The target is a DUF3081 domain-containing protein from Bacillales. Its binding site combines a helical face, an adjacent strand and the loop between them.

Target sequence: MSSDHTLNMLETLKYYCDSQITQTFSTDKQQIISVCYLKNNQSFEITYTETNIKKNFRYIESAAEEIEKALRN

Starting minibinder, 73 residues: NNAIEVPQKYDDKITVSTTFEQIKSEGLSAETILTLQIKKAKKLLKRLENAPEKLDPSLIRGLKEAVRKFLAQ

Predicted starting complex, target first:
């Protein structure tokens, strides 16, 4: 299960989606993922920055789980 | 890029960089881009000041600080 922090962060991206908020997560100077909410698709988009692979999630809990999985290094 | 950027710390090993209010620059002068960014930033600040519950308060605080700093320069 995803933490309340990750869920609240995603709710914030969705609530202010007109402002095009993107959060890019990094460790030791290496970017891991970027996260944004796409209003037109009604989904969160997670981009793996090294490979530029993009995954889209309509459910917030699915997006949160993927984010926490990606950051579990 | 034509976005407002704010760095934040997520936890001990993860940092996050937040960008928002992206303006597409195709065909627009720097002056026009800045004017649009100021207008959008003022609008976002009003929404952040009235943020509902169950959002990420540290992210909201960071966004407010970044917008106020941007508008003051």
């Amino acid at each position: 299960m995803s933490s309340d922090h990750t869920l609240n962060m995603l709710e914030t991206l969705k609530y202010y989606c007109d402002s095009q908020i993107t959060q890019t997560f990094s460790t030791d100077k290496q970017q891991i993922i970027s996260v944004c909410y796409l209003k037109n698709n009604q989904s969160f988009e997670i981009t793996y920055t090294e490979t530029n692979i993009k995954k889209n999630f309509r459910y917030i809990e699915s997006a949160a789980e993927e984010i926490e999985k990606a950051l579990r290094n | 890029n034509n976005a407002i950027e704010v760095p934040q710390k997520y936890d001990d090993k993860i940092t996050v960089s937040t960008t928002f209010e992206q303006i597409k620059s195709e065909g627009l002068s720097a002056e026009t881009i800045l004017t649009l960014q100021i207008k959008k930033a003022k609008k976002l600040l009003k929404r952040l000041e009235n943020a509902p519950e169950k959002l990420d308060p540290s992210l909201i605080r960071g966004l407010k600080e970044a917008v106020r700093k941007f508008l003051a320069q």

The binder's second strand pairs with target Thr22, Thr24 and Ser26, while its two helices and their connecting loop cover the helix bearing target Thr12, Tyr15 and Tyr16. All structures and binding outcomes here are computed, not measured. Each design edits the baseline, the best binder so far. Residues belong to the binder unless labelled as the target's.

## Design 1

Gly62 and Lys69, in the second helix, make no steady target contact. Is Gly62Ser with Lys69Ile predicted to give a better binder?

Result: Yes, and both edits are carried forward. Neither new residue engages the target, but Leu59 gains contact with target Met9, and Leu63 replaces Phe20 against target Ile21. Removing a flexible glycine may steady the helix, though either edit could be responsible.

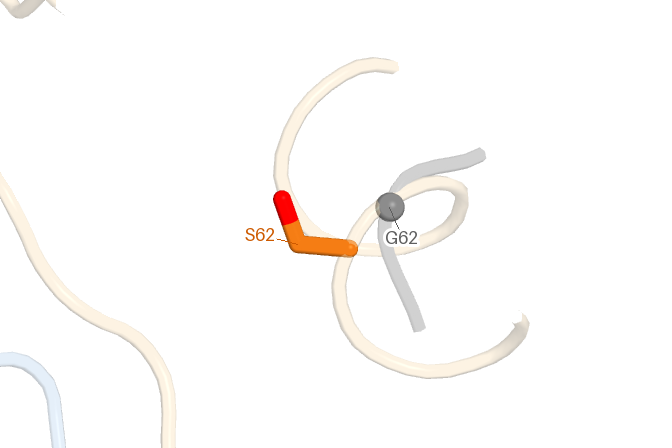
Gly62Ser, with no target residue near enough to draw; close-ups show old side chains in gray, new ones in orange and target residues in blue. Dashes in these pictures mark polar contacts in a single prediction; some don't hold up in repeat predictions, and the text doesn't count them.

## Design 2

On the pairing strand, Ile14 rests against target Phe25 and Leu71, and Val16 against target Gln23 and Phe25. Is Ile14Leu with Val16Gly expected to bind worse than the baseline?

Result: Yes, it is predicted to be worse. Leu14 keeps only target Leu71, and Gly16 merely grazes the target strand. Lost packing around target Phe25 and glycine's poor strand propensity are plausible causes.

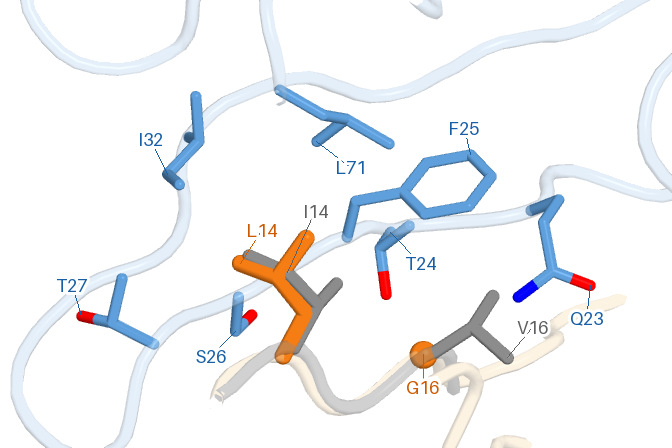
Ile14Leu and Val16Gly with target Gln23, Phe25 and Leu71.

## Design 3

Loop residue Ile23 has no steady partner, while Pro52, between the helices, lies against target Tyr15. Do Ile23Tyr and Pro52Phe raise predicted affinity?

Result: No, they reduce it sharply. No reliable bound arrangement emerges, so new contacts cannot be read. Proline may have shaped the loop beside target Tyr15, but its role is not isolated.

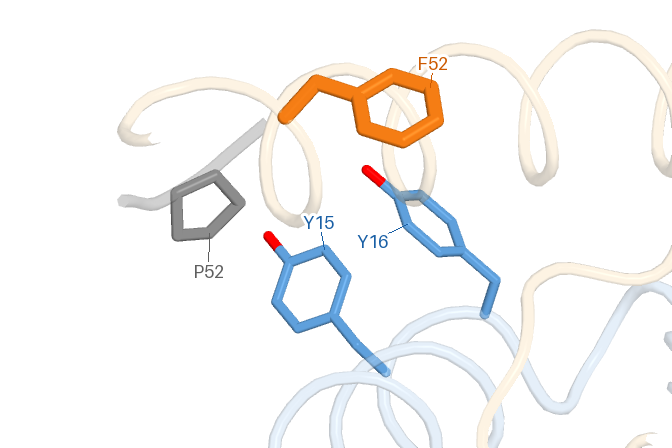
Pro52Phe laid onto the baseline's pose, with target Tyr15 and Tyr16.

## Design 4

On the pairing strand, Lys13 brushes target Ser26, Thr27 and Asp28, and Thr15 shares a backbone hydrogen bond with target Ser26. What is the modelled consequence of Lys13Pro with Thr15Lys?

Result: Predicted binding is essentially unaltered, and the baseline stays. Pro13 remains peripheral, while Lys15 keeps the backbone bond and adds a salt bridge to target Asp28. Losses elsewhere, including Leu63 against target Ile21, may offset that gain.

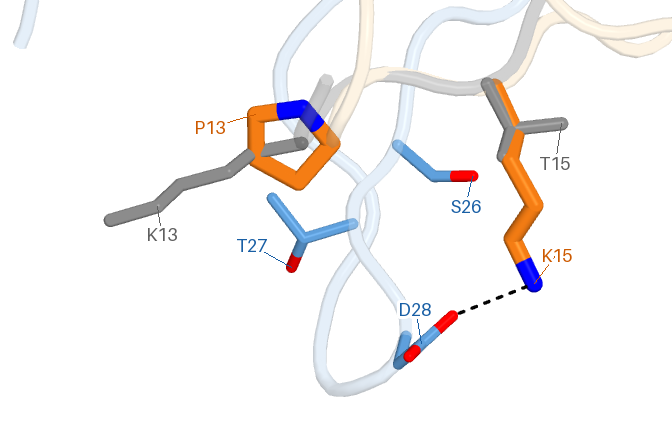
Lys13Pro and Thr15Lys with target Ser26, Thr27 and Asp28.

## Design 5

Leu48, in the first helix, meets target Tyr16, and loop residue Leu55 covers target Glu11, Thr12, Tyr15 and Tyr16. Does Leu48Val with Leu55Val gain or lose predicted affinity?

Result: It loses a great deal, and the binder can no longer be placed with confidence. Valine is also hydrophobic, but it is shorter and branches nearer the backbone, so one or both replacements probably fail to reach the target's tyrosines.

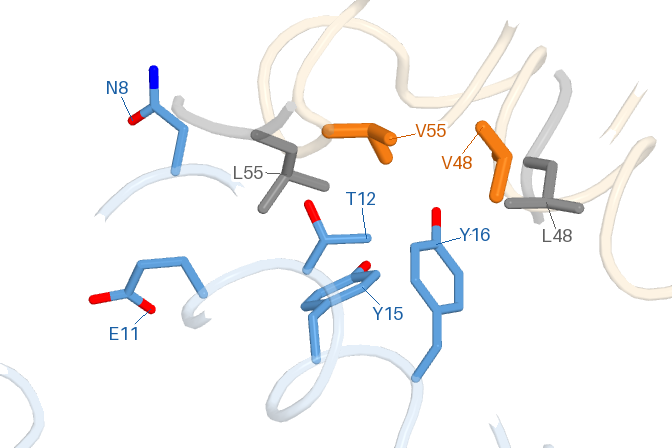
Leu48Val and Leu55Val with target Glu11, Thr12, Tyr15 and Tyr16.

## Design 6

Loop residue Asp11 has no lasting target contact, and Lys13 only skims target Ser26 to Asp28. Do Asp11Ser and Lys13Gly improve predicted recognition?

Result: Yes, and both join the baseline. The contacts are unchanged and do not explain the gain. The turn into the pairing strand may be less strained.

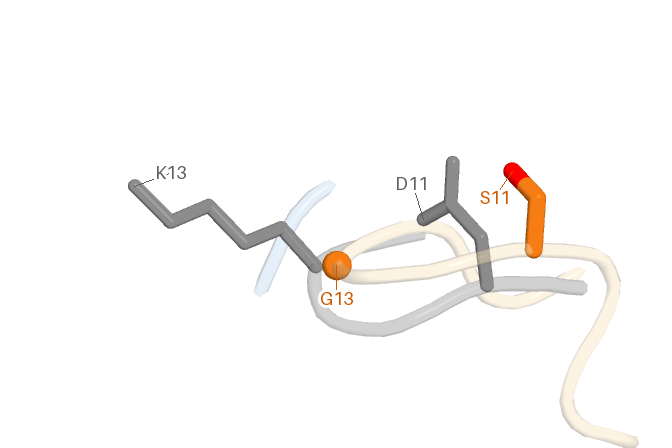
Asp11Ser and Lys13Gly, with no target residue near enough to draw.

## Design 7

Phe20, ending the pairing strand, lightly touches target Ser19, Gln20 and Ile21. Is Phe20Tyr expected to give a better binder?

Result: Yes, and it is kept. Tyr20 only brushes target Ser19 and Gln20. Elsewhere, Tyr10 trades target Thr6 and Phe25 for target Met1, Asp12 bonds to that methionine's backbone, and Leu59 reaches target Leu13. The added hydroxyl may suit this polar edge, or the benefit may be indirect.

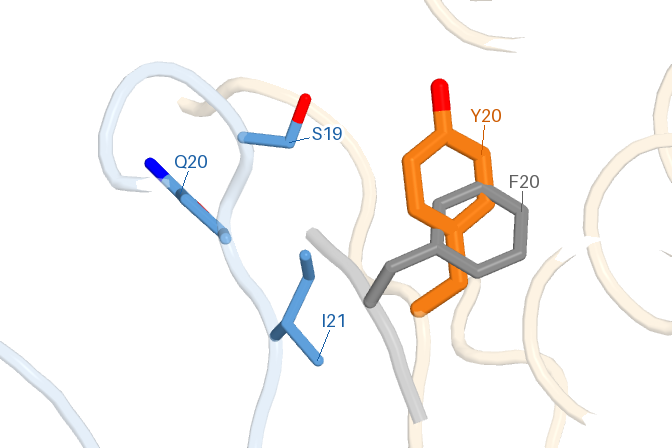
Phe20Tyr with target Ser19, Gln20 and Ile21.

## Design 8

Ile23 has no steady partner, and Leu63, in the second helix, sits against target Ile21. Is Ile23Lys with Leu63Phe predicted to bind worse than the baseline?

Result: Yes, far worse. Lys23 grazes target Gln20, and Phe63 spreads across target Thr12, Tyr16, Ile21 and Gln23, but Leu55 loses target Tyr16. The ring may crowd its neighbours, although Lys23 could also contribute.

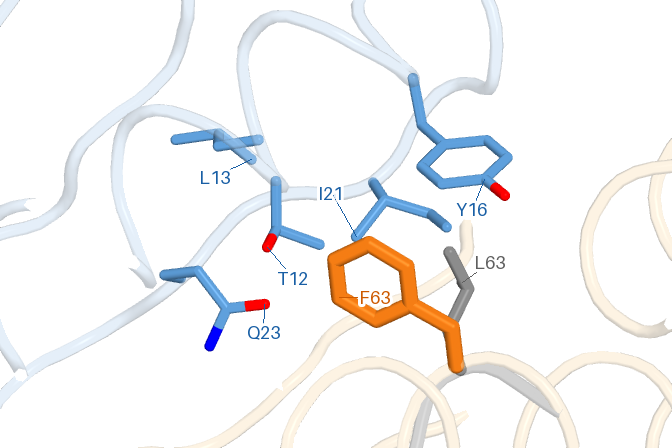
Leu63Phe with target Thr12, Tyr16, Ile21 and Gln23.

## Design 9

Gln22 and Ile23, in the loop after the pairing strand, lack steady target contacts. Do Gln22Pro and Ile23Pro raise computed affinity?

Result: Yes, it improves, and both are carried forward. Neither proline engages the target, so contacts offer no explanation. Proline restricts backbone motion and may hold this loop in a useful shape.

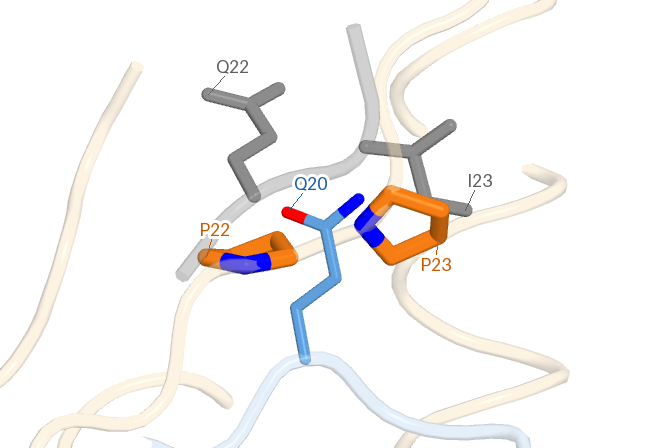
Gln22Pro and Ile23Pro with target Gln20.

## Design 10

Thr18, on the pairing strand, hydrogen-bonds to target Gln23. What does Thr18Leu do to predicted binding?

Result: It reduces it. Leu18 leans on target Ile21 and gives up the hydrogen bond, while Gln8 bonds to target Gln23 instead. The added hydrophobic contact apparently cannot replace threonine's small, polar fit.

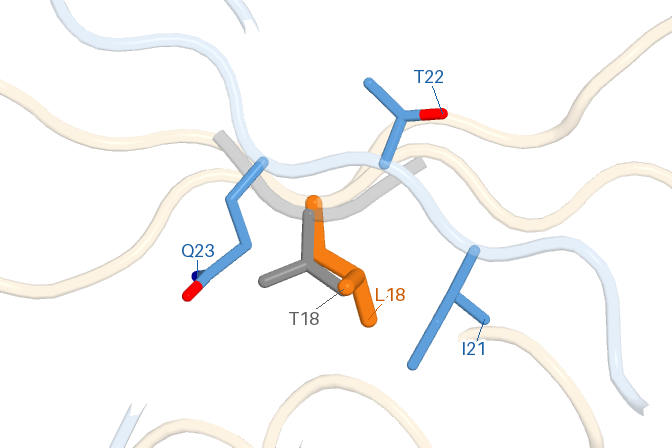
Thr18Leu with target Ile21, Thr22 and Gln23.

## Design 11

Thr18 bonds to target Gln23, while Ser62 has no steady target partner. Does Thr18Ser with Ser62Gly gain or lose modelled affinity?

Result: It loses, although Ser18 preserves the hydrogen bond and Gly62 stays off the interface. Threonine favors strands more than serine does, and glycine tends to loosen helices, so either edit might weaken the binder's fold.

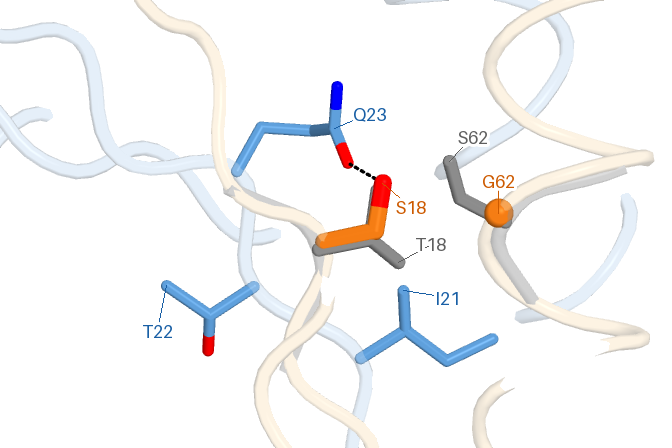
Thr18Ser and Ser62Gly with target Ile21, Thr22 and Gln23.

## Design 12

Leu55 covers target Glu11, Thr12, Tyr15 and Tyr16, and Leu59, in the second helix, nestles among target Met9, Thr12, Leu13 and Gln23. Do Leu55Arg and Leu59Val improve predicted recognition?

Result: No, it worsens greatly. Arg55 loses target Glu11 and Tyr16, and Val59 loses target Leu13 and Gln23. Adding charge and shortening a side chain probably erode the hydrophobic centre, in unknown proportions.

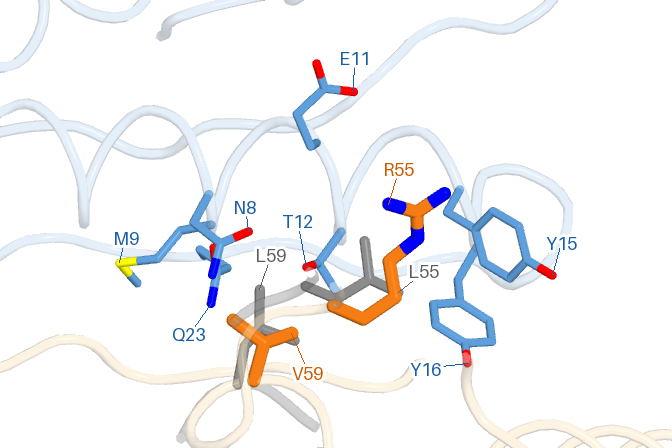
Leu55Arg and Leu59Val with target Met9, Glu11, Thr12, Tyr15, Tyr16 and Gln23.

## Design 13

Leu44, in the first helix, touches target Tyr16. Loop residue Asp56 hydrogen-bonds to target His5 and, through its backbone, target Thr12, while contacting target Asn8 and Met9. Is Leu44Val with Asp56Glu predicted to give a better binder?

Result: No, a far worse one. Glu56 retains aspartate's partners, but Val44 meets target Ser19 instead of Tyr16, and Leu59 loses target Leu13. Reduced tyrosine packing may be the cause, though the longer glutamate could also shift the loop.

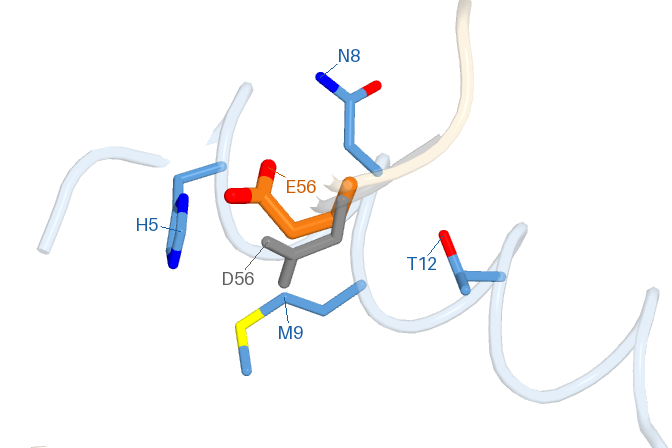
Asp56Glu with target His5, Asn8, Met9 and Thr12.

## Design 14

Thr18 bonds to target Gln23, and its neighbour Thr19 pairs backbones with target Thr22. Is Thr18Leu with Thr19Glu expected to bind worse than the baseline?

Result: Yes, it is predicted to be worse. Glu19 keeps the backbone pairing, while Leu18 again swaps its hydrogen bond for contact with target Ile21. Thr18Leu was unfavorable alone, so it could account for this loss.

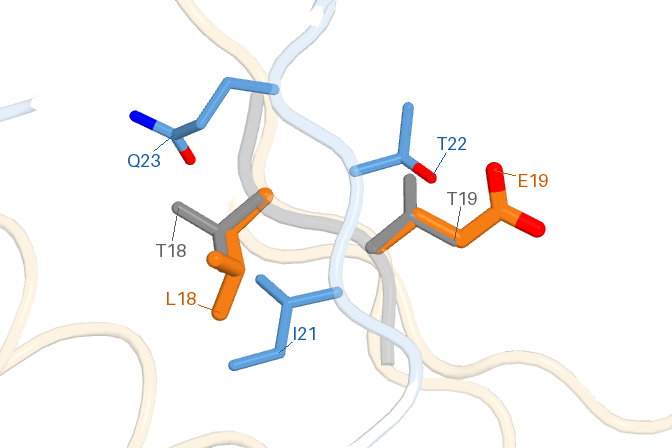
Thr18Leu and Thr19Glu with target Ile21, Thr22 and Gln23.

## Design 15

Leu59 contacts target Met9, Thr12, Leu13 and Gln23. Does Leu59Met raise predicted affinity?

Result: No, it is about unchanged, and leucine stays. Met59 reaches the same partners, suggesting that a flexible hydrophobic side chain of similar size fills this space equally well.

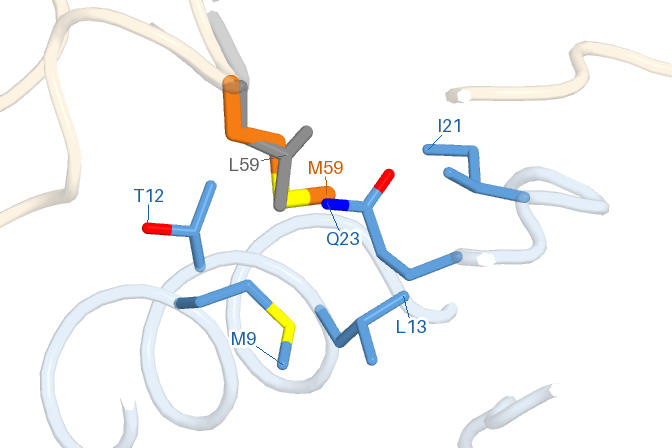
Leu59Met with target Met9, Thr12, Leu13 and Gln23.

## Design 16

Leu63 rests against target Ile21. What is the computed binding consequence of Leu63Lys?

Result: Predicted binding is greatly reduced. Lys63 touches target Tyr16 and Ile21 and hydrogen-bonds to target Gln23, yet Leu44 and Leu55 both lose target Tyr16. As with phenylalanine here, a side chain that reaches farther seems to disrupt existing packing, and partly burying a charge may add to the cost.

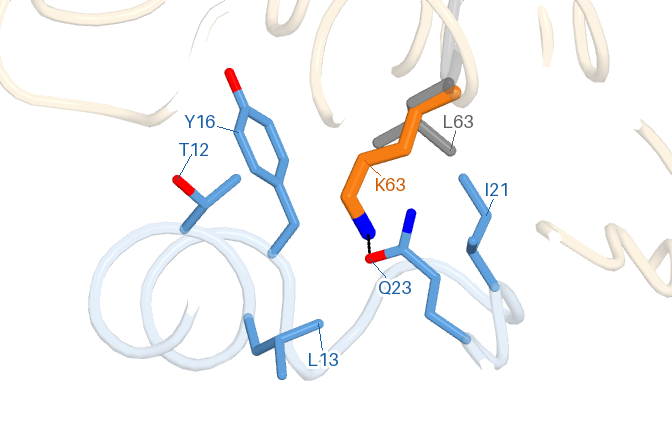
Leu63Lys with target Tyr16, Ile21 and Gln23.

## The final design

Design 9 is the best overall and is predicted to bind far better than the start, with a confidently modelled interface. It carries Asp11Ser, Lys13Gly, Phe20Tyr, Gln22Pro, Ile23Pro, Gly62Ser and Lys69Ile.

Final sequence: NNAIEVPQKYSDGITVSTTYEPPKSEGLSAETILTLQIKKAKKLLKRLENAPEKLDPSLIRSLKEAVRIFLAQ

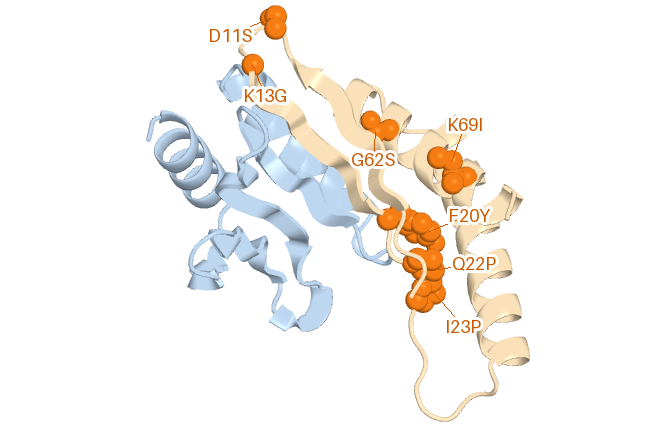
The final complex, with the target pale blue, the binder pale orange and side chains that differ from the start as orange spheres.

## What this target wants

The predictions favor a strand whose backbone, at binder positions 15, 17 and 19, pairs with target Ser26, Thr24 and Thr22. Along it, hydrophobic Val16 covers target Phe25, and small, polar Thr18 bonds to target Gln23.

They also favor leucines at 44, 48 and 55 around target Tyr16, leucine or methionine at 59, and leucine at 63 against target Ile21. Arg47 and Pro52 flank target Tyr15, and Asp56 supplies a polar link to target His5.

The modelled gains all come from edits at the rim or outside the interface, possibly by steadying the binder's shape. The predictions argue against shortening the central leucines, adding charge or bulk among them, or putting glycine mid-strand, though much of that evidence comes from paired edits. Above all, they disfavor new contacts that come at the expense of the leucine packing around target Tyr16.